# Residue replacements in a nanobody directed at UPF0125 protein H0V78_13370

The target was the UPF0125 protein H0V78_13370 from a Burkholderiales bacterium.

Target sequence: MRRPNEALITVEIVYATVDAQTLIAMQVEARTTAAQAIAQCGILRQHPEIAKADIGIFGRPVRSDTVLRDHDRIEIYRPLINDPKHQRQSRARSSLKR

Starting nanobody, numbered sequentially along the chain: QVQLVESGGGSVQAGGSLRLSCAASGSISSFSVLAWFRQAPGKGREGVAVIFGRTYYADAVKGRFTISQDNAKNTLYLQMNSLKPEDTAMYYCAAAANVRQIIYERLEEKIDYWGQGTQVTVSS

Backbone model:
Amino acid sequence: MRRPNEALITVEIVYATVDAQTLIAMQVEARTTAAQAIAQCGILRQHPEIAKADIGIFGRPVRSDTVLRDHDRIEIYRPLINDPKHQRQSRARSSLKR
Amino acid sequence: QVQLVESGGGSVQAGGSLRLSCAASGSISSFSVLAWFRQAPGKGREGVAVIFGRTYYADAVKGRFTISQDNAKNTLYLQMNSLKPEDTAMYYCAAAANVRQIIYERLEEKIDYWGQGTQVTVSS
């Protein structure tokens, strides 16, 4: 383990629902992966559905074991709700009138 | 115990500039979070700019305000350009130590030390 300031990078995590956005900034060690940052920030305690969510960095899907760079922003995509009624309520294209 | 004292507030016409200063009684380099907040009359206090490894700005002030620190002078600054009447508020210097992460929407919860505030009034 090196001195924290020499090895630290600053990354962001964003998770948006229909009603709210959670935007977290955190300092992590170099070579921290996206999965490790998500676990360290505590967002899983309030949003356990994120454990299975797809993630992106700057609009590109990435694997959870992706090593982060300084200034990366991890974008956590809202997982699909596995409830038949909710699946049919996605925008009017599927079945729900507007 | 750390004391923060703001200065540089005042009245200015829309389009004008002001530079706020915040003098700290302790070493400013020891804080992991340095921030400016503002509170307009009848509104909640909101974060304006923060230094946490890098800088972050509220959308309403991006491109117009710049937060900076001078560790030798133990001072935090807020340069405010292109001021608008909606920038009228009491501005507060804020600091926290030993913070490893922040949630921008809940930044206020992480703050250990507050200044008493300096009034900024922007007239049209």
């Amino acid at each position: 383990m090196r001195r924290p300031n020499e090895a630290l990078i600053t990354v962001e995590i964003v998770y948006a629902t229909v009603d709210a956005q959670t935007l977290i900034a955190m300092q992590v060690e170099a070579r921290t992966t996206a999965a490790q940052a998500i676990a360290q920030c505590g967002i899983l305690r309030q949003h356990p559905e994120i454990a299975k969510a797809d993630i992106g960095i700057f609009g590109r899907p990435v694997r959870s074991d992706t090593v982060l760079r300084d200034h990366d922003r991890i974008e956590i995509y809202r997982p699909l709700i596995n409830d038949p009624k909710h699946q049919r309520q996605s925008r009017a294209r599927s079945s729900l009138k507007r | 115990q750390v004391q923060l004292v703001e200065s540089g507030g005042g009245s200015v016409q829309a389009g004008g500039s002001l530079r706020l200063s915040c003098a700290a009684s302790g070493s400013i380099s020891s804080f992991s979070v340095l921030a400016w907040f503002r509170q307009a009359p009848g509104k909640g206090r909101e974060g304006v700019a923060v230094i946490f490894g890098r800088t972050y700005y509220a959308d309403a002030v991006k491109g117009r305000f710049t937060i900076s620190q001078d560790n030798a002078k133990n001072t935090l600054y807020l340069q405010m350009n292109s001021l608008k009447p909606e920038d009228t508020a009491m501005y507060y210097c804020a600091a926290a130590a030993n913070v490893r992460q922040i949630i921008y929407e809940r930044l206020e919860e992480k703050i250990d030390y507050w200044g008493q505030g300096t009034q900024v009034t922007v007239s049209s």

All structures and changes in binding described here came from prediction, and none was measured.

## 1. F52T and E105Y

Together, F52T and E105Y were predicted to diminish binding sharply relative to the starting design, which remained the reference. Phe52 in the binder's CDR2 had rested against target Ala25, Met26 and Gln27, while Glu105 in CDR3 had hydrogen-bonded to the backbone of target Leu23. The variant could not be placed reliably on the target, so its contacts were unknown and neither replacement could be singled out.

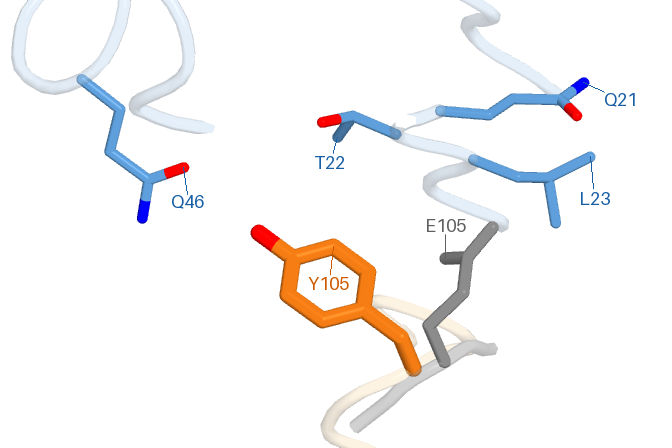
E105Y is shown with the old side chain in gray, the new one in orange and target Gln21, Thr22, Leu23 and Gln46 in blue. The close-ups each come from a single predicted structure, whose polar contacts are dashed; only those that persist from model to model count as bonds in the text.

## 2. G53K

The CDR2 replacement G53K was predicted to boost binding, and this variant became the reference. Gly53 had only grazed target strand residues Thr10 and Gln27, whereas lysine lay against both, suggesting that its long side chain covered previously unused surface.

Elsewhere in the binder, Tyr56 took over from Tyr104 as hydrogen-bond partner of target Glu12, and Ile103 met target Ile24. Phe52 lost contact with target Gln27, as did Arg54 with target Thr10.

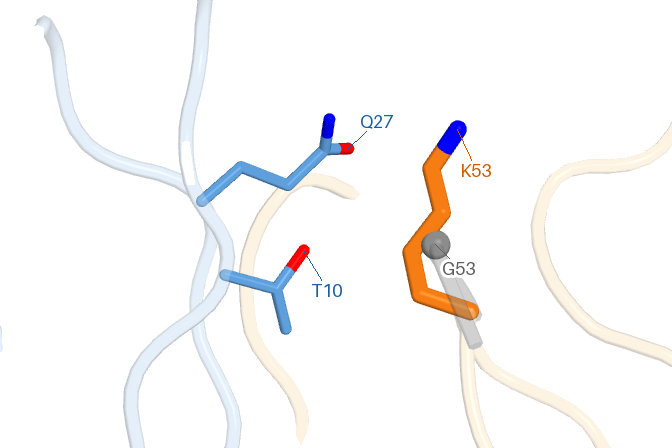
G53K is shown beside target Thr10 and Gln27.

## 3. Q101V and Y104W

Combining Q101V and Y104W in CDR3 left predicted binding about the same, and the reference was kept. Gln101 had contacted target Ile24, Met26 and Cys41 and hydrogen-bonded to the Cys41 backbone; the shorter valine reached only Met26. Trp104 kept the tyrosine's packing and main-chain hydrogen bond with target Leu23. Either the lost contacts contributed little or the replacements offset each other.

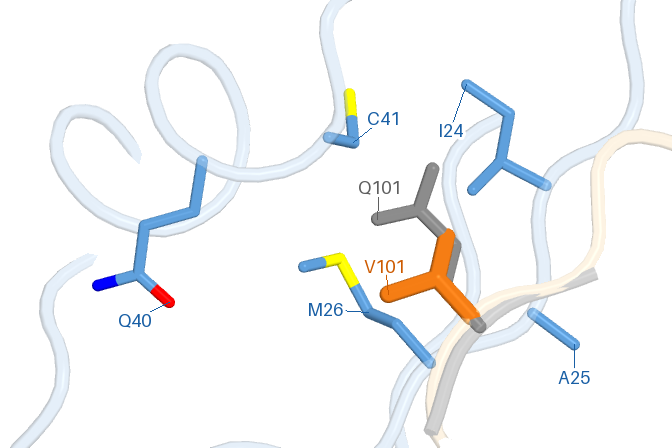
Q101V is shown with target Ile24, Ala25, Met26, Gln40 and Cys41.

## 4. D59I

D59I made no appreciable difference to predicted binding and was not retained. Asp59 in CDR2 had formed a salt bridge with target Lys97, while isoleucine found no consistent partner. The bridge was probably worth little, as is common for charge pairs exposed to water.

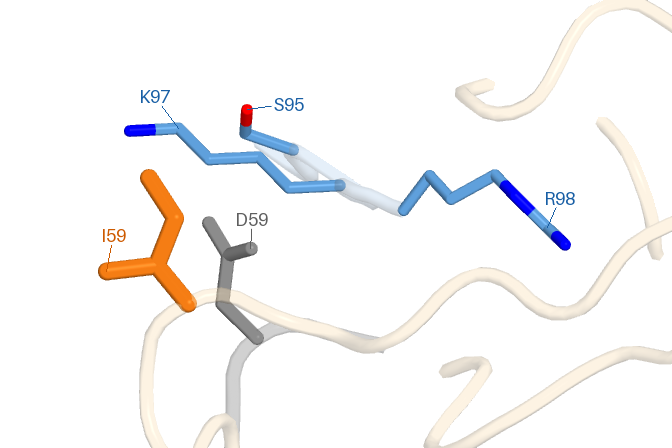
D59I is shown with target Ser95, Lys97 and Arg98.

## 5. E105Q

E105Q was predicted to boost binding and was carried forward alongside G53K. Both glutamate and glutamine at this CDR3 position touched target Thr22 and hydrogen-bonded to the backbone of target Leu23, so the contacts did not explain the gain. One possibility was that a neutral amide cost less to withdraw from water than a charged carboxylate.

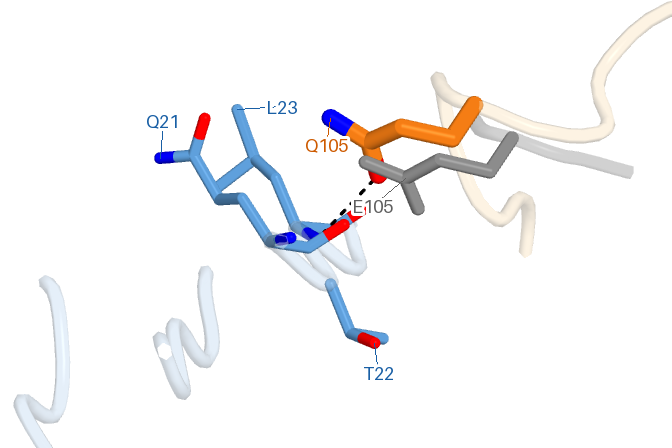
E105Q is shown next to target Gln21, Thr22 and Leu23.

## 6. F52L and R100I

The pair F52L and R100I was predicted to diminish binding greatly and was discarded. In the reference, Phe52 lay against target Ala25 and Met26, and Arg100 in CDR3 shared a main-chain hydrogen bond with target Gln27. No dependable model of the new complex emerged. As in variant 1, the aromatic ring at binder position 52 had been removed, but a second replacement again obscured the cause.

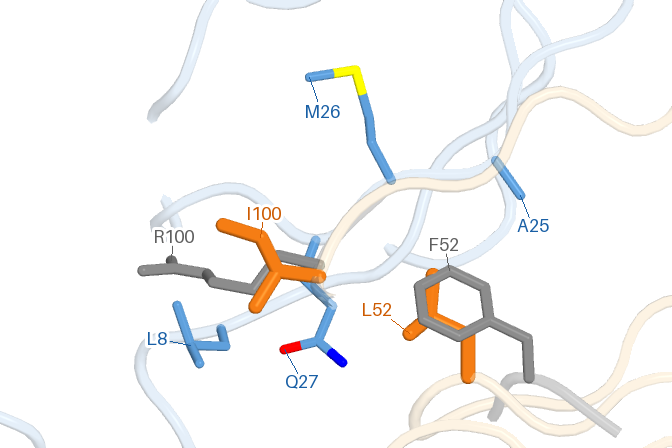
F52L and R100I are shown with target Leu8, Ala25, Met26 and Gln27.

## 7. I102W and I103T

I102W with I103T was predicted to diminish binding, so the reference stood. Both CDR3 positions kept their partners: Trp102 retained packing and a main-chain hydrogen bond with target Ala25, and Thr103 still touched target Ile24.

Their surroundings changed more. Binder Phe52 gained contact with target Thr10 and Gln27, and Arg100 with target Leu8. However, binder Lys53 parted from target Thr10 and Gln105 from target Thr22, while Tyr104 lost its main-chain bond to target Leu23. The bulky tryptophan may have disturbed the pairing of CDR3 with the target strand, although it was not tested alone.

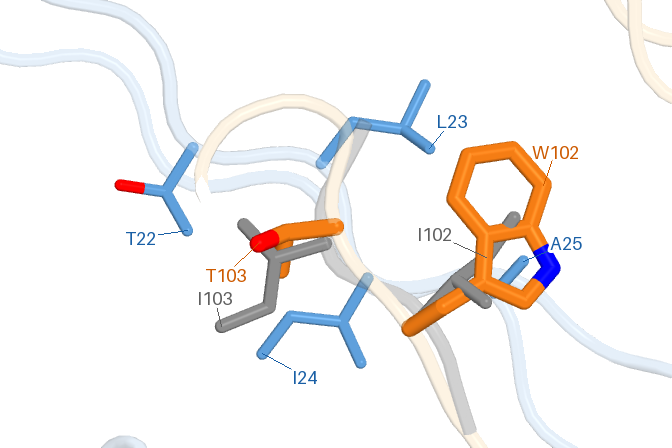
I102W and I103T are shown along target Thr22, Leu23, Ile24 and Ala25.

## 8. I103Y

The single replacement I103Y was predicted to diminish binding and was dropped. Ile103 had contacted target Ile24; tyrosine reached Thr22 as well, and binder Gln105 gained a hydrogen bond to the backbone of target Gln21. These additions did not account for the decline. Isoleucine is β-branched and favors an extended backbone, which may have mattered more beside a target strand.

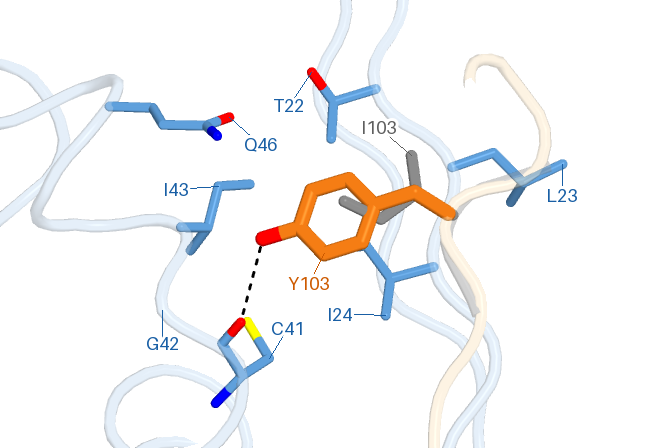
I103Y is shown among target residues including Thr22, Ile24, Cys41 and Gln46.

## 9. I103M

I103M diminished predicted binding, leaving the reference unchanged. The flexible methionine kept the contact with target Ile24 and extended to Thr22 and the helix residue Gln46. Binder Gln105 again bonded to the backbone of target Gln21. Wider reach once more brought no benefit, consistent with a cost for losing β-branching.

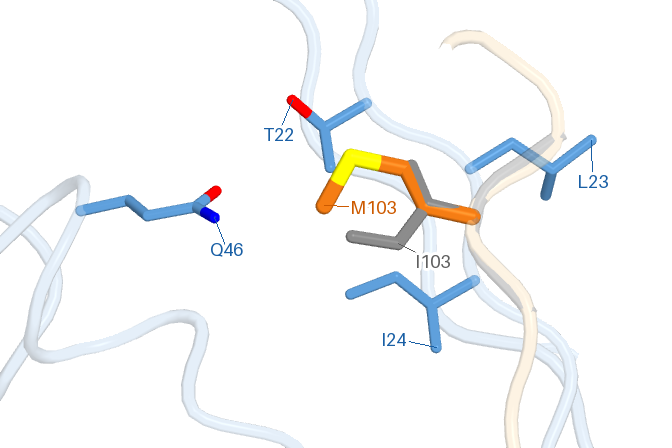
I103M is shown with target Thr22, Leu23, Ile24 and Gln46.

## 10. I103L

I103L was also predicted to diminish binding and was set aside. Like isoleucine, leucine contacted target Ile24, and the bond from binder Gln105 to the target Gln21 backbone reappeared. Because the two side chains are isomers, the result pointed to the position of the branch more than to size or hydrophobicity.

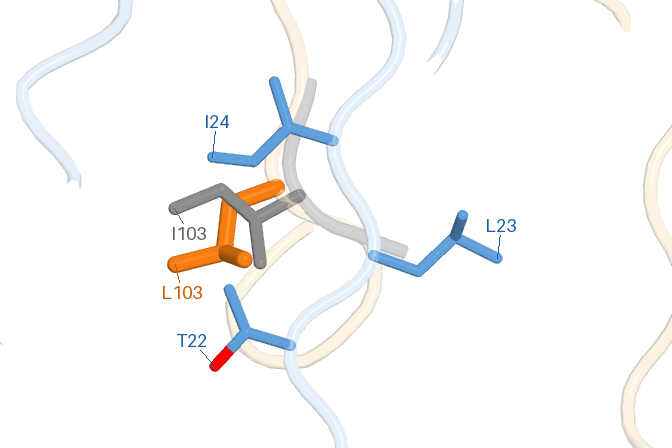
I103L is shown beside target Thr22, Leu23 and Ile24.

## 11. I103T and Y104F

Together, I103T and Y104F were predicted to boost binding, and both entered the reference. Thr103 stayed against target Ile24, and Phe104 preserved the packing and main-chain hydrogen bond with target Leu23, so the contacts offered no explanation.

Threonine retained β-branching, and the tyrosine hydroxyl may have been dispensable once binder Tyr56 had engaged target Glu12. Neither replacement could be credited separately, and I103T had also been part of the unfavorable variant 7.

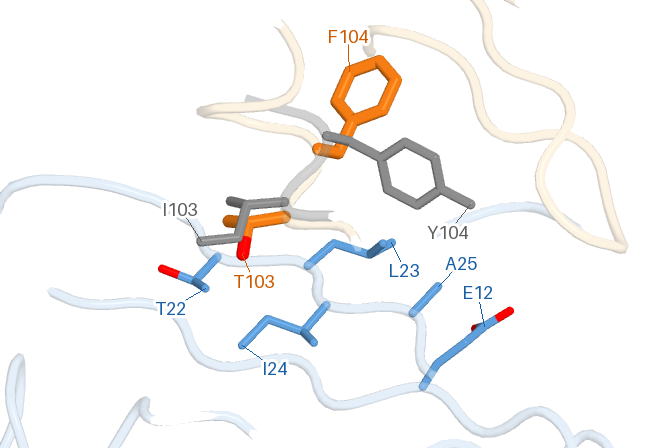
I103T and Y104F are shown with target Glu12 and Thr22 through Ala25.

## 12. I102L

Predicted binding was diminished by I102L, which was not adopted. Leucine kept the main-chain hydrogen bond to target Ala25 but lost isoleucine's packing against it. Binder Tyr56 also lost contact with target Leu23 and Ala25. Although Phe104 now touched target Ala25 and Gln105 bonded to the target Gln21 backbone, isoleucine's shape appeared to suit this small hydrophobic patch better.

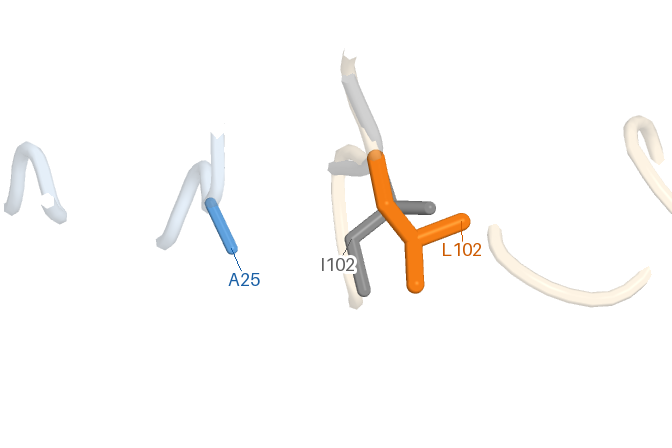
I102L is shown next to target Ala25.

## 13. K53G

The reversion K53G was predicted to diminish binding, so lysine stayed. Its contacts with target Thr10 and Gln27 gave way to a marginal brush between glycine and Thr10. A hydrogen bond from binder Gln105 to the target Gln21 backbone did not make up the difference. This mirrored variant 2 and supported the value of a side chain here.

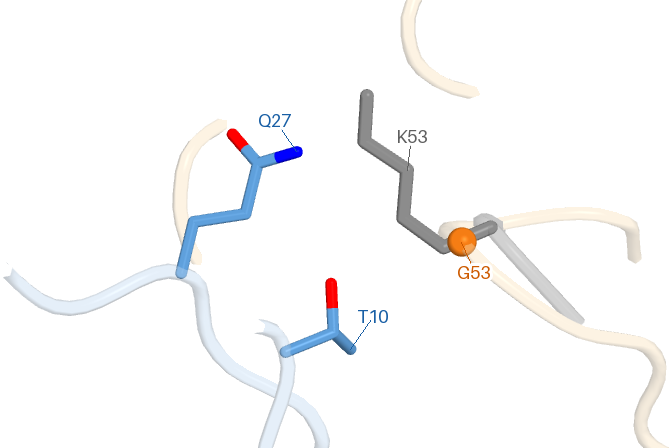
K53G is shown with target Thr10 and Gln27.

## 14. F52Y and R54H

The CDR2 replacements F52Y and R54H were jointly predicted to diminish binding, and neither was kept. Tyr52 held on to target Ala25 and Met26 and added Thr10. His54 touched target Thr10 and His71 but lacked arginine's hydrogen bond to that loop histidine. Binder Lys53 lost target Gln27, and Gln105 traded packing against target Gln21 for a bond to its backbone. The missing His71 bond or crowding around Thr10 could have been responsible.

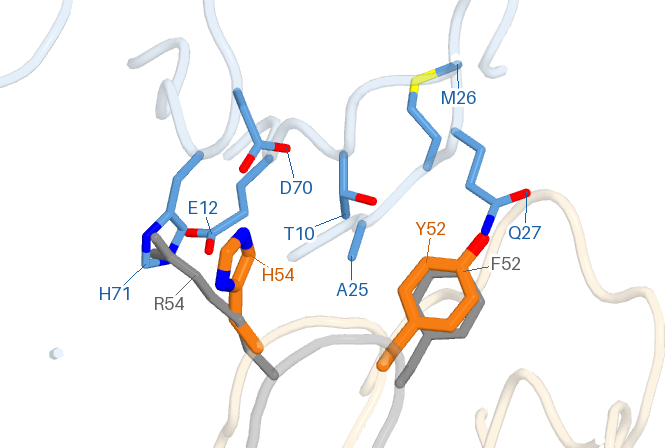
F52Y and R54H are shown amid target residues including Thr10, Ala25, Met26, Gln27 and His71.

## 15. F52L and F104L

F52L combined with F104L was predicted to diminish binding by a wide margin, and the reference was retained. Leu52 touched target Ala25 but, unlike phenylalanine, missed Met26. Leu104 preserved both packing and the main-chain bond with target Leu23, while binder Gln105 made the same trade at target Gln21 as in variant 14. Reduced coverage at position 52 was a plausible cause, though losing either ring could have contributed.

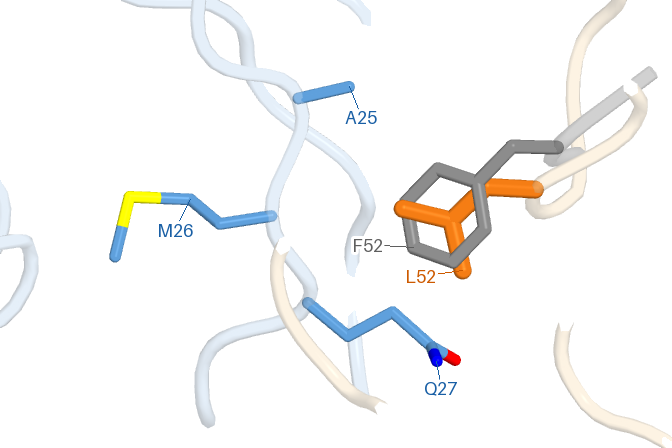
F52L is shown beside target Ala25, Met26 and Gln27.

## 16. Q101M

Q101M was predicted to leave binding essentially unchanged and was not carried forward. Methionine matched glutamine's contacts with target Ile24, Met26 and Cys41 without the hydrogen bond to the Cys41 backbone. Together with variant 3, this suggested that the bond was dispensable.

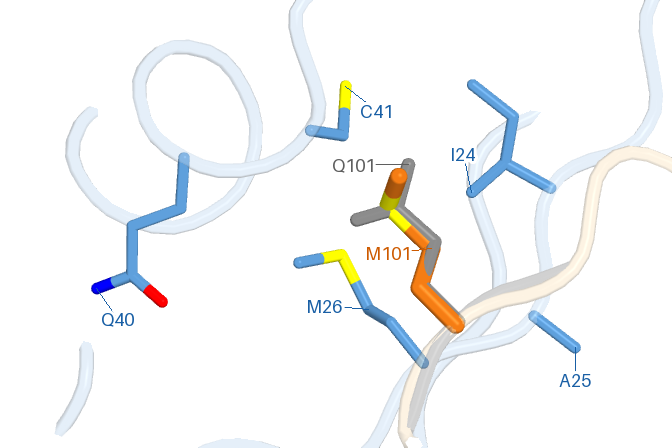
Q101M is shown with target Ile24, Ala25, Met26, Gln40 and Cys41.

## Final design and target preferences

Variant 11, carrying G53K, I103T, Y104F and E105Q, was the best design overall. It was predicted to bind far better than the starting nanobody, and its interface was modelled with confidence.

Final sequence: QVQLVESGGGSVQAGGSLRLSCAASGSISSFSVLAWFRQAPGKGREGVAVIFKRTYYADAVKGRFTISQDNAKNTLYLQMNSLKPEDTAMYYCAAAANVRQITFQRLEEKIDYWGQGTQVTVSS

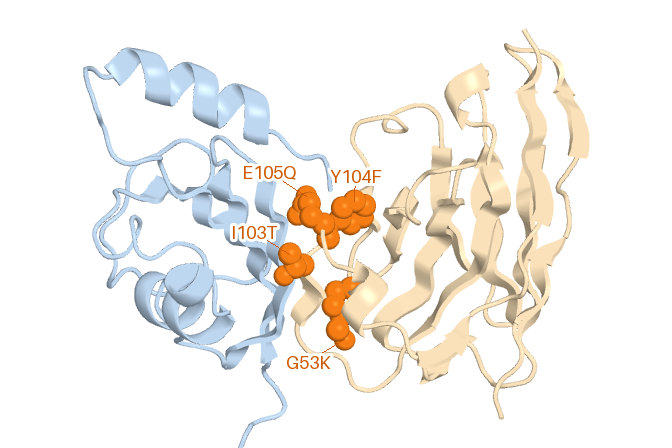
The final complex is shown with the target in pale blue, the binder in pale orange and side chains that differ from the start as orange spheres.

The predictions favored a CDR3 running along the target strand, with binder Arg100, Ile102 and Phe104 making main-chain hydrogen bonds to target Gln27, Ala25 and Leu23, respectively. The preferred side chains were isoleucine at 102, a β-branched residue at 103, an aromatic ring at 104 (best as Thr103 with Phe104) and neutral glutamine at 105. Position 101 was more permissive, and the salt bridge from position 59 appeared optional.

In CDR2, the predictions favored Phe52 over target Ala25 and Met26 and the long Lys53 across target Thr10 and Gln27. Binder Arg54 and Tyr56 supplied hydrogen bonds to target His71 and Glu12, although Tyr56 was never varied.

The predictions argued against glycine at 53, leucine at 102, and tyrosine, methionine or leucine at 103, even where these added contacts. The pairs I102W with I103T and F52Y with R54H were also disfavored. The largest predicted losses all involved removing the aromatic ring at binder position 52, always alongside a second replacement.